Reading a minibinder interface, side chain by side chain

The surface this binder covers is mostly helical, with a nonpolar stretch of alanine, proline and methionine bordered by a histidine and several acidic side chains. It belongs to a GntR family transcriptional regulator from Alphaproteobacteria, the repressor for the pyruvate dehydrogenase complex.

Target sequence: MTDPVSRKREEPGTATSTVADELVRMILGHMVPGASLPSEAELAIQHGVSRVTVREAVKMVAGKGLLDLARGRRAVVKAPDAAALGEFMIYIVHSDPKGVFDLVEIRMSLEVQSAGLAAQRATGPALAAIEHTLKDMRAAQGPSAGDEDEQLFHEADVAFHQAIAMASGNRILTSLFEAMAPALKRSFFLSRRGRQIRGQNAEHTILAHQRVLDCIIAGDTPGAEAAMRVHLTDAARDMRAAINGEKWSG

Starting binder: SLSRLQAFRLTRALARVAIEEGYTAEEFEEDLKEAKELFAKGLDEELEEKFNLGKAAKIYGVFDDDE

Computed backbone of the complex, before any changes:
């Protein structure tokens, strides 16, 4: 009974990844946001691994956005949000002048479809929400470029597009717009500057938004899609005017 | 008091809840009026719980301090 009993040593990274995958399945299949995970000790017993392996697996799952961690407390389940994707989009938009136009190309695909689906699917509260955003845009109109009015107009503009994404009835389109929305600040600034350079006022922009809403209210799917496409094409034209007006140093 | 920016953000958060939960437009408008009153009184915890705003309030920055 003295032959060498060879115990295979599992790679710690492999065991950690396996436990992390099992935790993800448990969370997605059996838990709701706000629920606490079992303790690290309990998880170690349940999964047949060390507490160190559990701790690393929990960190991996938290890195995916499924857990909130606090020292001295059990990990708490949260629904993933798109915060990391939003930060990445902000980085691209600020680090490369082309980034704002790349963003418009994505907006074109997502928001034209959202407008068309909203024309088919919008419920009463969705239409009311879109109407509130236009009211907010009109209330934020001002002759000056005051800080508060400018921010309010941007908030209302983002809220309009977000309300249409919600009205589409597609939760993935809604979530993708929510991820993209924080990156829109640079695009909004450039579009506003470009409108000023081209001699257009905020009323021109508000009427473009109103036309999209009118098509959605009418249930006019092709009209809503076309109106949104025109609106976003105009925004891209305005951004180009602002960039050319700022002059690239040579 | 309730700033105009906070009111815009509150409206977005409530609209999201109303759409997701299938409320009527009338229910949404009534909730919005009451929510603005509670927010103006500084009753943030009551507001958040009564209208189930937790996630939506975080996403839209309803309670954020922008200055």
């Amino acid at each position: 009974m003295t032959d060498p009993v060879s115990r295979k040593r599992e790679e710690p990274g492999t065991a950690t990844s396996t436990v992390a995958d099992e935790l993800v399945r448990m969370i997605l299949g059996h838990m709701v946001p706000g629920a606490s995970l079992p303790s690290e000790a309990e998880l170690a017993i349940q999964h047949g691994v060390s507490r160190v392996t559990v701790r690393e697996a929990v960190k991996m799952v938290a890195g995916k956005g499924l857990l909130d961690l606090a020292r001295g407390r059990r990990a708490v389940v949260k629904a993933p949000d798109a915060a990391a994707l939003g930060e990445f989009m902000i980085y691209i938009v600020h680090s490369d002048p082309k980034g704002v136009f790349d963003l418009v190309e994505i907006r074109m695909s997502l928001e034209v479809q959202s407008a068309g689906l909203a024309a088919q699917r919008a419920t009463g509260p969705a239409l009311a929400a879109i109407e509130h955003t236009l009211k907010d845009m009109r209330a934020a109109q001002g002759p000056s470029a005051g800080d508060e009015d400018e921010q309010l107009f941007h908030e209302a503009d983002v809220a309009f597009h977000q309300a249409i994404a919600m009205a589409s009835g597609n939760r993935i389109l809604t979530s993708l717009f929510e991820a993209m929305a924080p990156a829109l600040k640079r695009s909004f600034f450039l579009s506003r500057r470009g409108r000023q350079i081209r001699g257009q006022n905020a009323e021109h922009t508000i009427l473009a938004h109103q036309r999209v809403l009118d098509c959605i209210i009418a249930g006019d799917t092709p009209g809503a899609e076309a109106a949104m496409r025109v609106h976003l094409t105009d925004a891209a034209r305005d951004m180009r005017a602002a960039i050319n007006g700022e002059k690239w140093s040579g | 008091s309730l700033s105009r920016l906070q009111a815009f953000r509150l409206t977005r958060a409530l609209a999201r809840v109303a759409i997701e939960e299938g409320y009527t437009a009338e229910e949404f408008e009534e909730d919005l009026k009451e929510a603005k009153e509670l927010f103006a009184k500084g009753l943030d915890e009551e507001l958040e719980e009564k209208f189930n705003l937790g996630k939506a309030a975080k996403i839209y920055g309803v309670f954020d301090d922008d200055e």

The 67-residue binder meets this surface mainly through its first two helices. All structures and outcomes here are computed, and none has been checked by experiment. Each design is made from the running best and compared with it.

1. With F8I, is binding tightened or loosened? Tightened, by the prediction. In binder helix 1, isoleucine keeps phenylalanine's contacts with target D136, E155 and A156 but lets go of L152. Binder R12 also trades its salt bridge to target E155 for contact with Q162. The smaller side chain may let the helix settle differently, and F8I joins the running best.

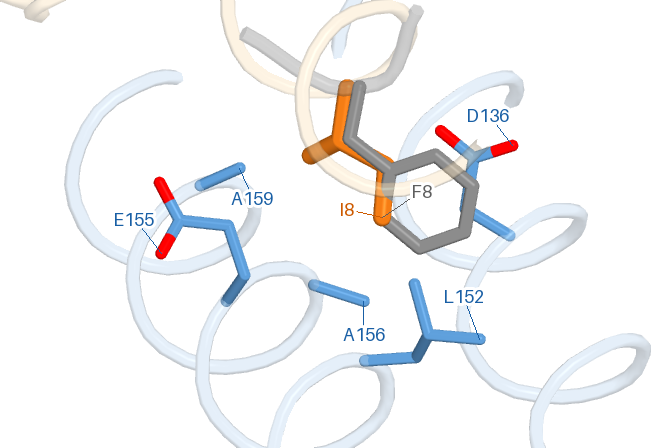
F8I beside target D136, L152, E155 and A156, with the old side chain gray, the new one orange and target residues blue. The close-ups each come from a single predicted structure, whose polar contacts are dashed; some don't hold up in repeat predictions, and the text doesn't count them.

2. Should I prioritize E29G when choosing which binders to make? No, predicted binding falls sharply. E29 in binder helix 2 lies against target H132 and hydrogen-bonds to it. Glycine can do neither and tends to destabilize helices, which may be why this design has no reliable placement.

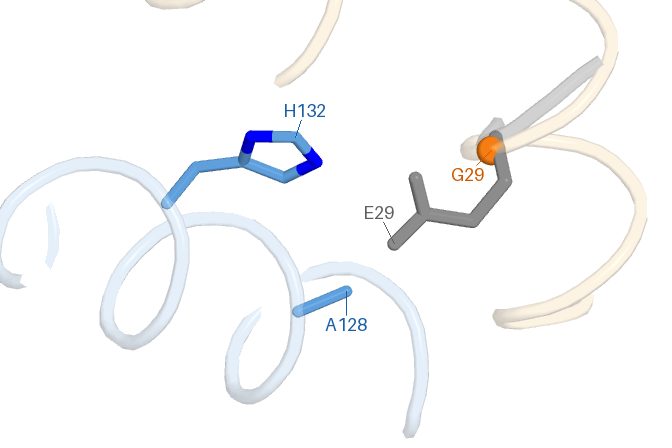
E29G near target A128 and H132.

3. Does R4F with F28M raise, lower or preserve binding? It lowers predicted binding greatly, leaving the pose uncertain. R4 in helix 1 normally hydrogen-bonds to the backbone of target A139 and touches L152, while F28 in helix 2 covers target P125, A128 and A129. This design alone cannot separate the two effects.

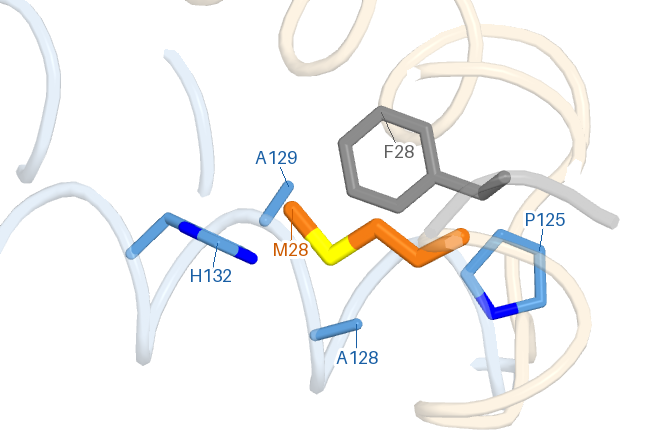
F28M laid onto the earlier pose, by target P125, A128 and A129.

4. Does F28M alone tighten or loosen binding? It loosens it greatly in the model, again with no dependable pose, so this replacement is enough for a large loss. Flexible methionine is probably a poor substitute for a flat ring over target P125, A128 and A129.

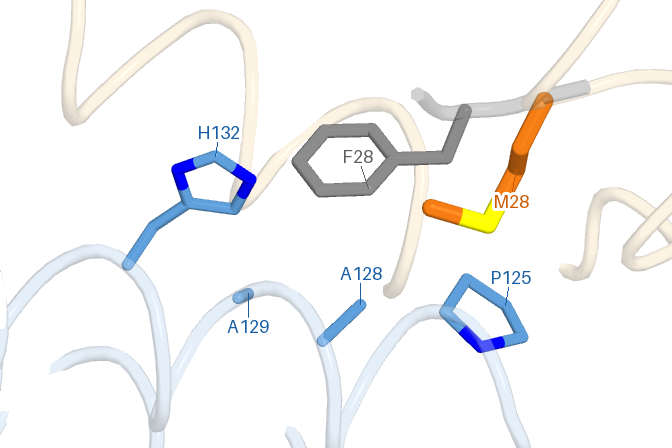
F28M laid onto the earlier pose, with target P125, A128, A129 and H132.

5. Is T24Y worth prioritizing? Not particularly, as predicted binding is about the same. This loop threonine only grazes target P125, and tyrosine finds no lasting partner. Binder E20 gains contacts with target M166 and T174 while others lapse elsewhere. The running best keeps T24.

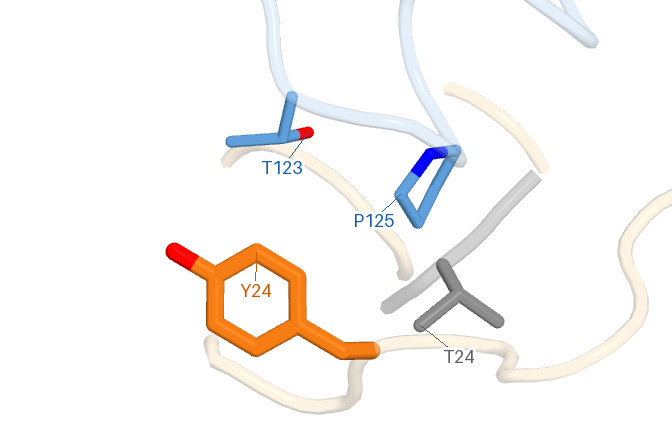
T24Y near target T123 and P125, with the old binder laid onto the new pose.

6. Do R16Y and I19G raise, lower or preserve binding? They lower it steeply in the prediction, and no clear pose emerges. In helix 1, R16 forms a salt bridge with target E178, I19 touches target P125 and A126, and both meet M166. Glycine plausibly leaves that nonpolar patch bare, though the tyrosine may contribute.

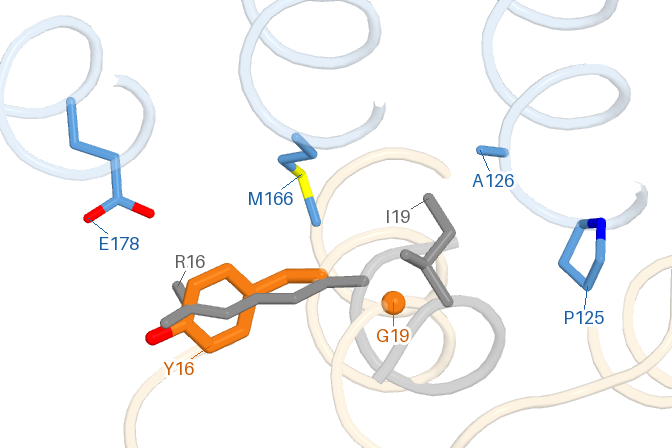
R16Y and I19G by target P125, A126, M166 and E178.

7. With R12E and R16N, is binding tighter or looser? Much looser, the model suggests, with no trustworthy placement. R12 in helix 1 contacts target A159 and hydrogen-bonds to Q162, while R16 pairs with target E178. Removing two positive charges and adding a negative one probably suits this acidic neighborhood badly.

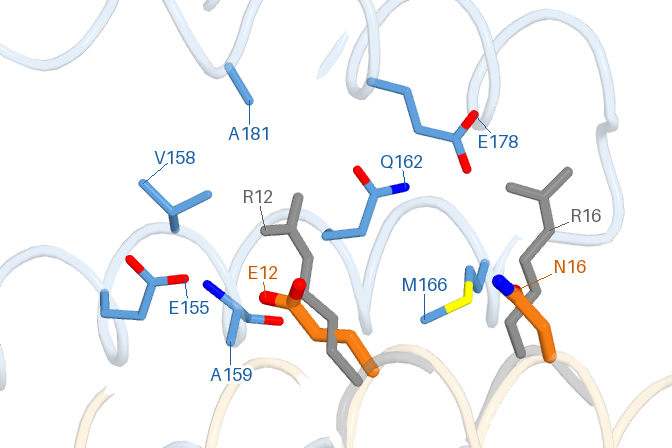
R12E and R16N laid onto the earlier pose, near target E155, Q162, M166 and E178.

8. Should R9L move up my list? There is no particular reason, since expected binding hardly changes. Leucine gives up this helix 1 position's salt bridge to target E155 and merely brushes that residue. Binder R12 takes up a bridge to E155, perhaps compensating. The running best retains R9.

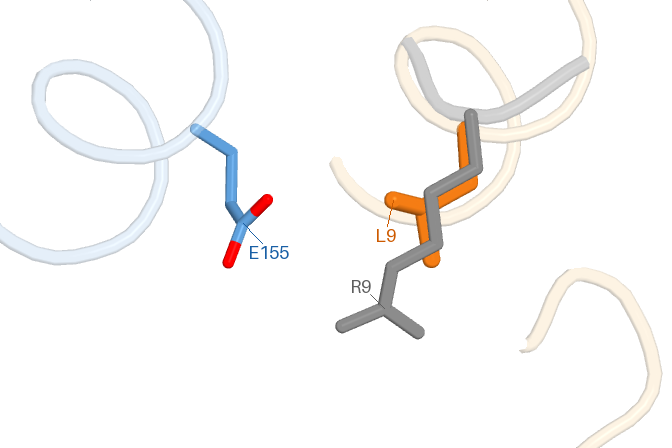
R9L beside target E155.

9. Do L5F and R16H raise, lower or preserve binding? They raise predicted binding. In helix 1, F5 keeps leucine's contacts with target Q151 and L152 and reaches E148 in place of E155. H16 stays against target M166 but loses the E178 salt bridge. The broader ring at position 5 may help, though neither replacement is tested alone. Both are carried forward.

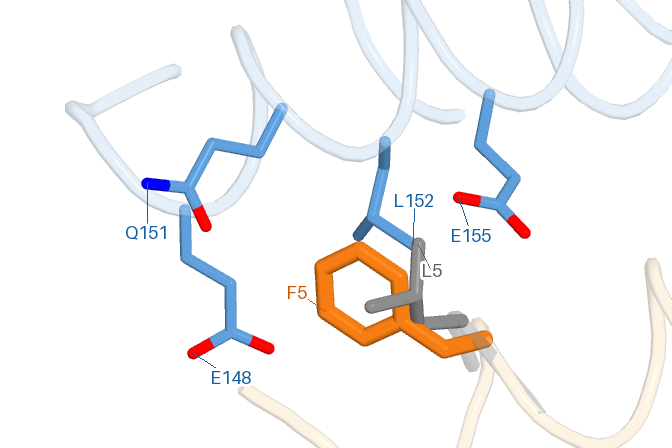
L5F among target E148, Q151, L152 and E155.

10. With A25L and F28W, does binding tighten or loosen? It is predicted to loosen greatly, and the pose becomes unreliable. In helix 2, A25 sits against target G124 and F28 against target P125, A128 and A129. Both replacements add bulk where the fit is probably already close.

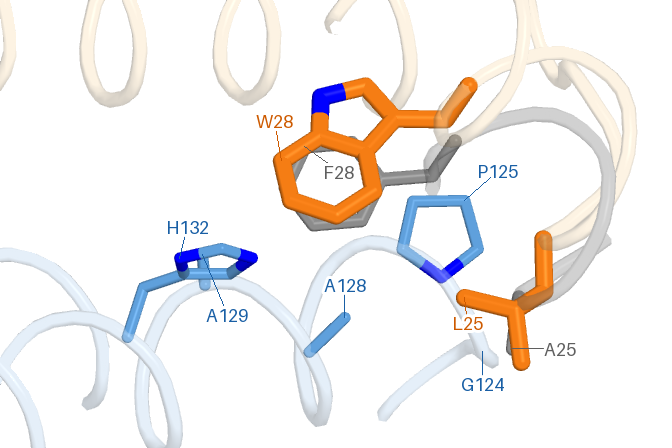
A25L and F28W by target G124, P125, A128 and A129.

11. Should I prioritize I19Y with Y23L? No, computed binding drops heavily, with no convincing pose. I19 rests on target A126 and M166, whereas binder loop residue Y23 only skims target P125. A bulky, more polar tyrosine may fit poorly at position 19, but the effects are not separated.

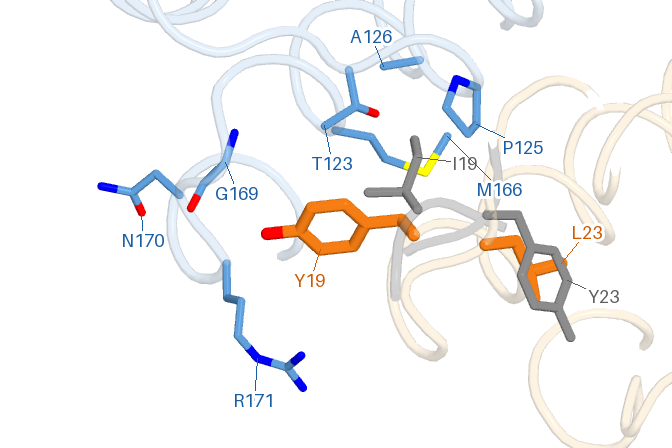
I19Y and Y23L near target P125, A126 and M166.

12. Does I8S raise, lower or preserve binding? It lowers modelled binding sharply. Isoleucine leans on target D136 and E155, while serine scarcely reaches D136. Binder R4 and Y60 also lose their hydrogen bonds to target A139 and E178, respectively. Position 8 seems to need more nonpolar bulk than serine offers.

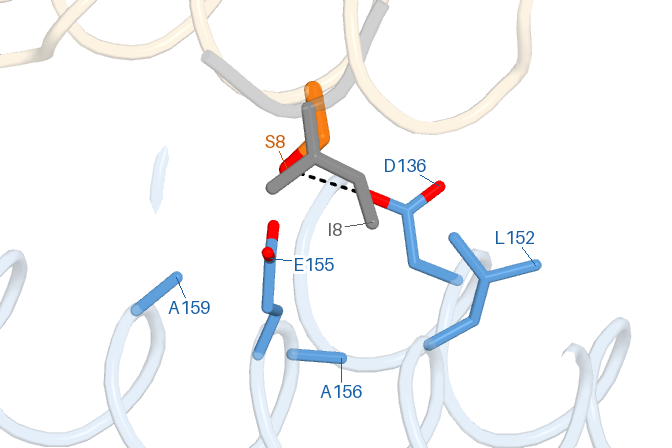
I8S beside target D136, L152 and E155.

13. Do R12E and L32F tighten or loosen binding? They loosen it greatly, by the prediction, and the binder's placement is unclear. R12 touches target A159 and Q162, and L32 in helix 2 touches target H132. Glutamate may be repelled by target E155, or phenylalanine may crowd the histidine.

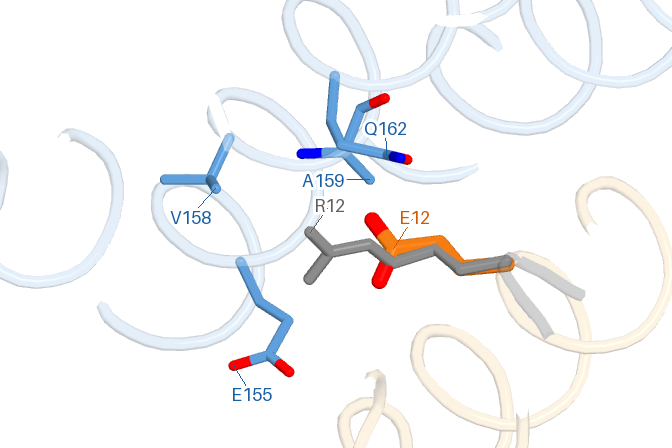
R12E laid onto the earlier pose, by target E155, A159 and Q162.

14. Do I8Y and R9Y deserve priority? No, expected binding falls a long way, without a settled pose. I8 contacts target D136 and E155, and R9 forms a salt bridge with that glutamate. Since R9L sheds the bridge at little cost, crowding by the tyrosines seems a likelier cause than lost charge.

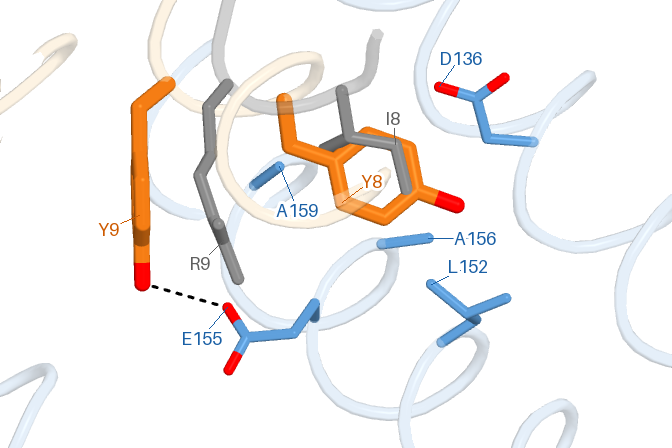
I8Y and R9Y near target D136, L152 and E155.

15. Do R12L and K55E raise, lower or preserve binding? They raise predicted binding greatly. L12 keeps arginine's contacts with target A159 and Q162 and adds A163 and M166. In helix 4, K55 sits near the similarly charged target R171, whereas E55 removes that pairing and touches target A79. Better nonpolar packing and less repulsion may both contribute, and both replacements enter the running best.

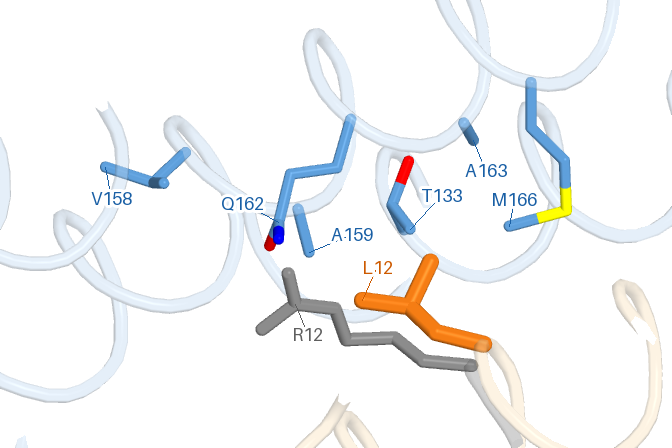
R12L among target A159, Q162, A163 and M166.

16. With R4V and E55V, is binding tightened or loosened? Loosened greatly, in the model, with no secure pose. R4 forms a salt bridge with target D149 and touches L152, while E55 meets target A79. Short, uncharged valine cannot make that bridge, though either replacement could be responsible. Neither is kept.

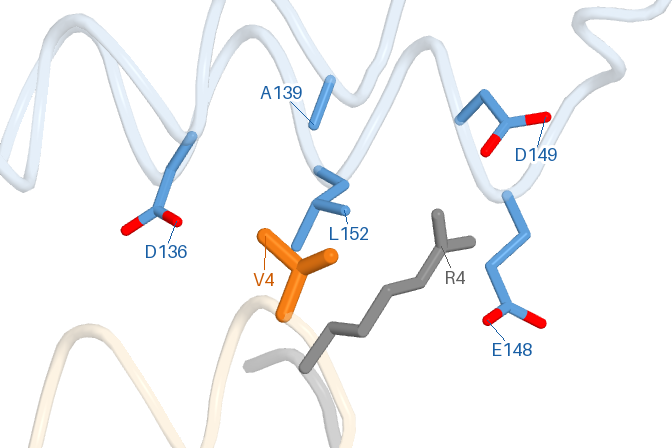
R4V laid onto the earlier pose, near target A139, D149 and L152.

The best overall is design 15, which carries L5F, F8I, R12L, R16H and K55E. Its interface is modelled with confidence, and it is predicted to bind far better than the start.

Final binder: SLSRFQAIRLTLALAHVAIEEGYTAEEFEEDLKEAKELFAKGLDEELEEKFNLGEAAKIYGVFDDDE

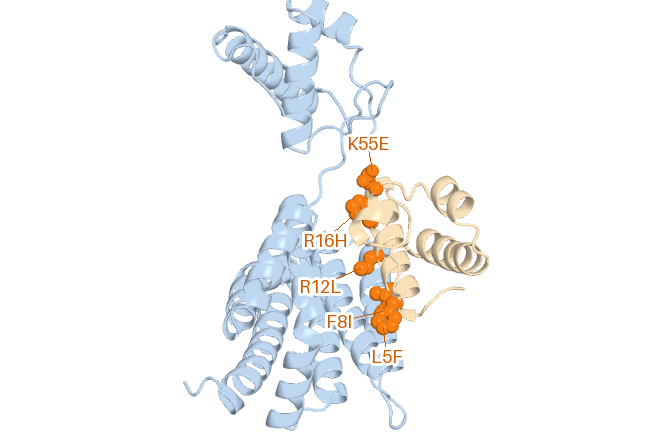
The final complex, with the target pale blue, the binder pale orange and side chains that differ from the start as orange spheres.

Against this target, the predictions favor a nonpolar face on binder helix 1. F5 covers target Q151 and L152, I8 lies against D136 and E155, L12 meets A159 and A163, and I19 spans A126 and M166. At position 8, isoleucine does better than either phenylalanine or serine. On binder helix 2, they favor keeping F28 over target P125, A128 and A129, and E29 hydrogen-bonded to target H132.

Evidence from paired replacements is less direct. It is the basis for F5, L12 and I19, and it also favors R4 near target D149, a small A25, leucine at 32 and glutamate over lysine at 55. Binder positions 9, 16 and 24 each tolerate at least one change. The predictions argue against shrinking contact residues to glycine or serine, putting methionine at 28 or glutamate at 12, and adding bulk where helix 2 already meets the target.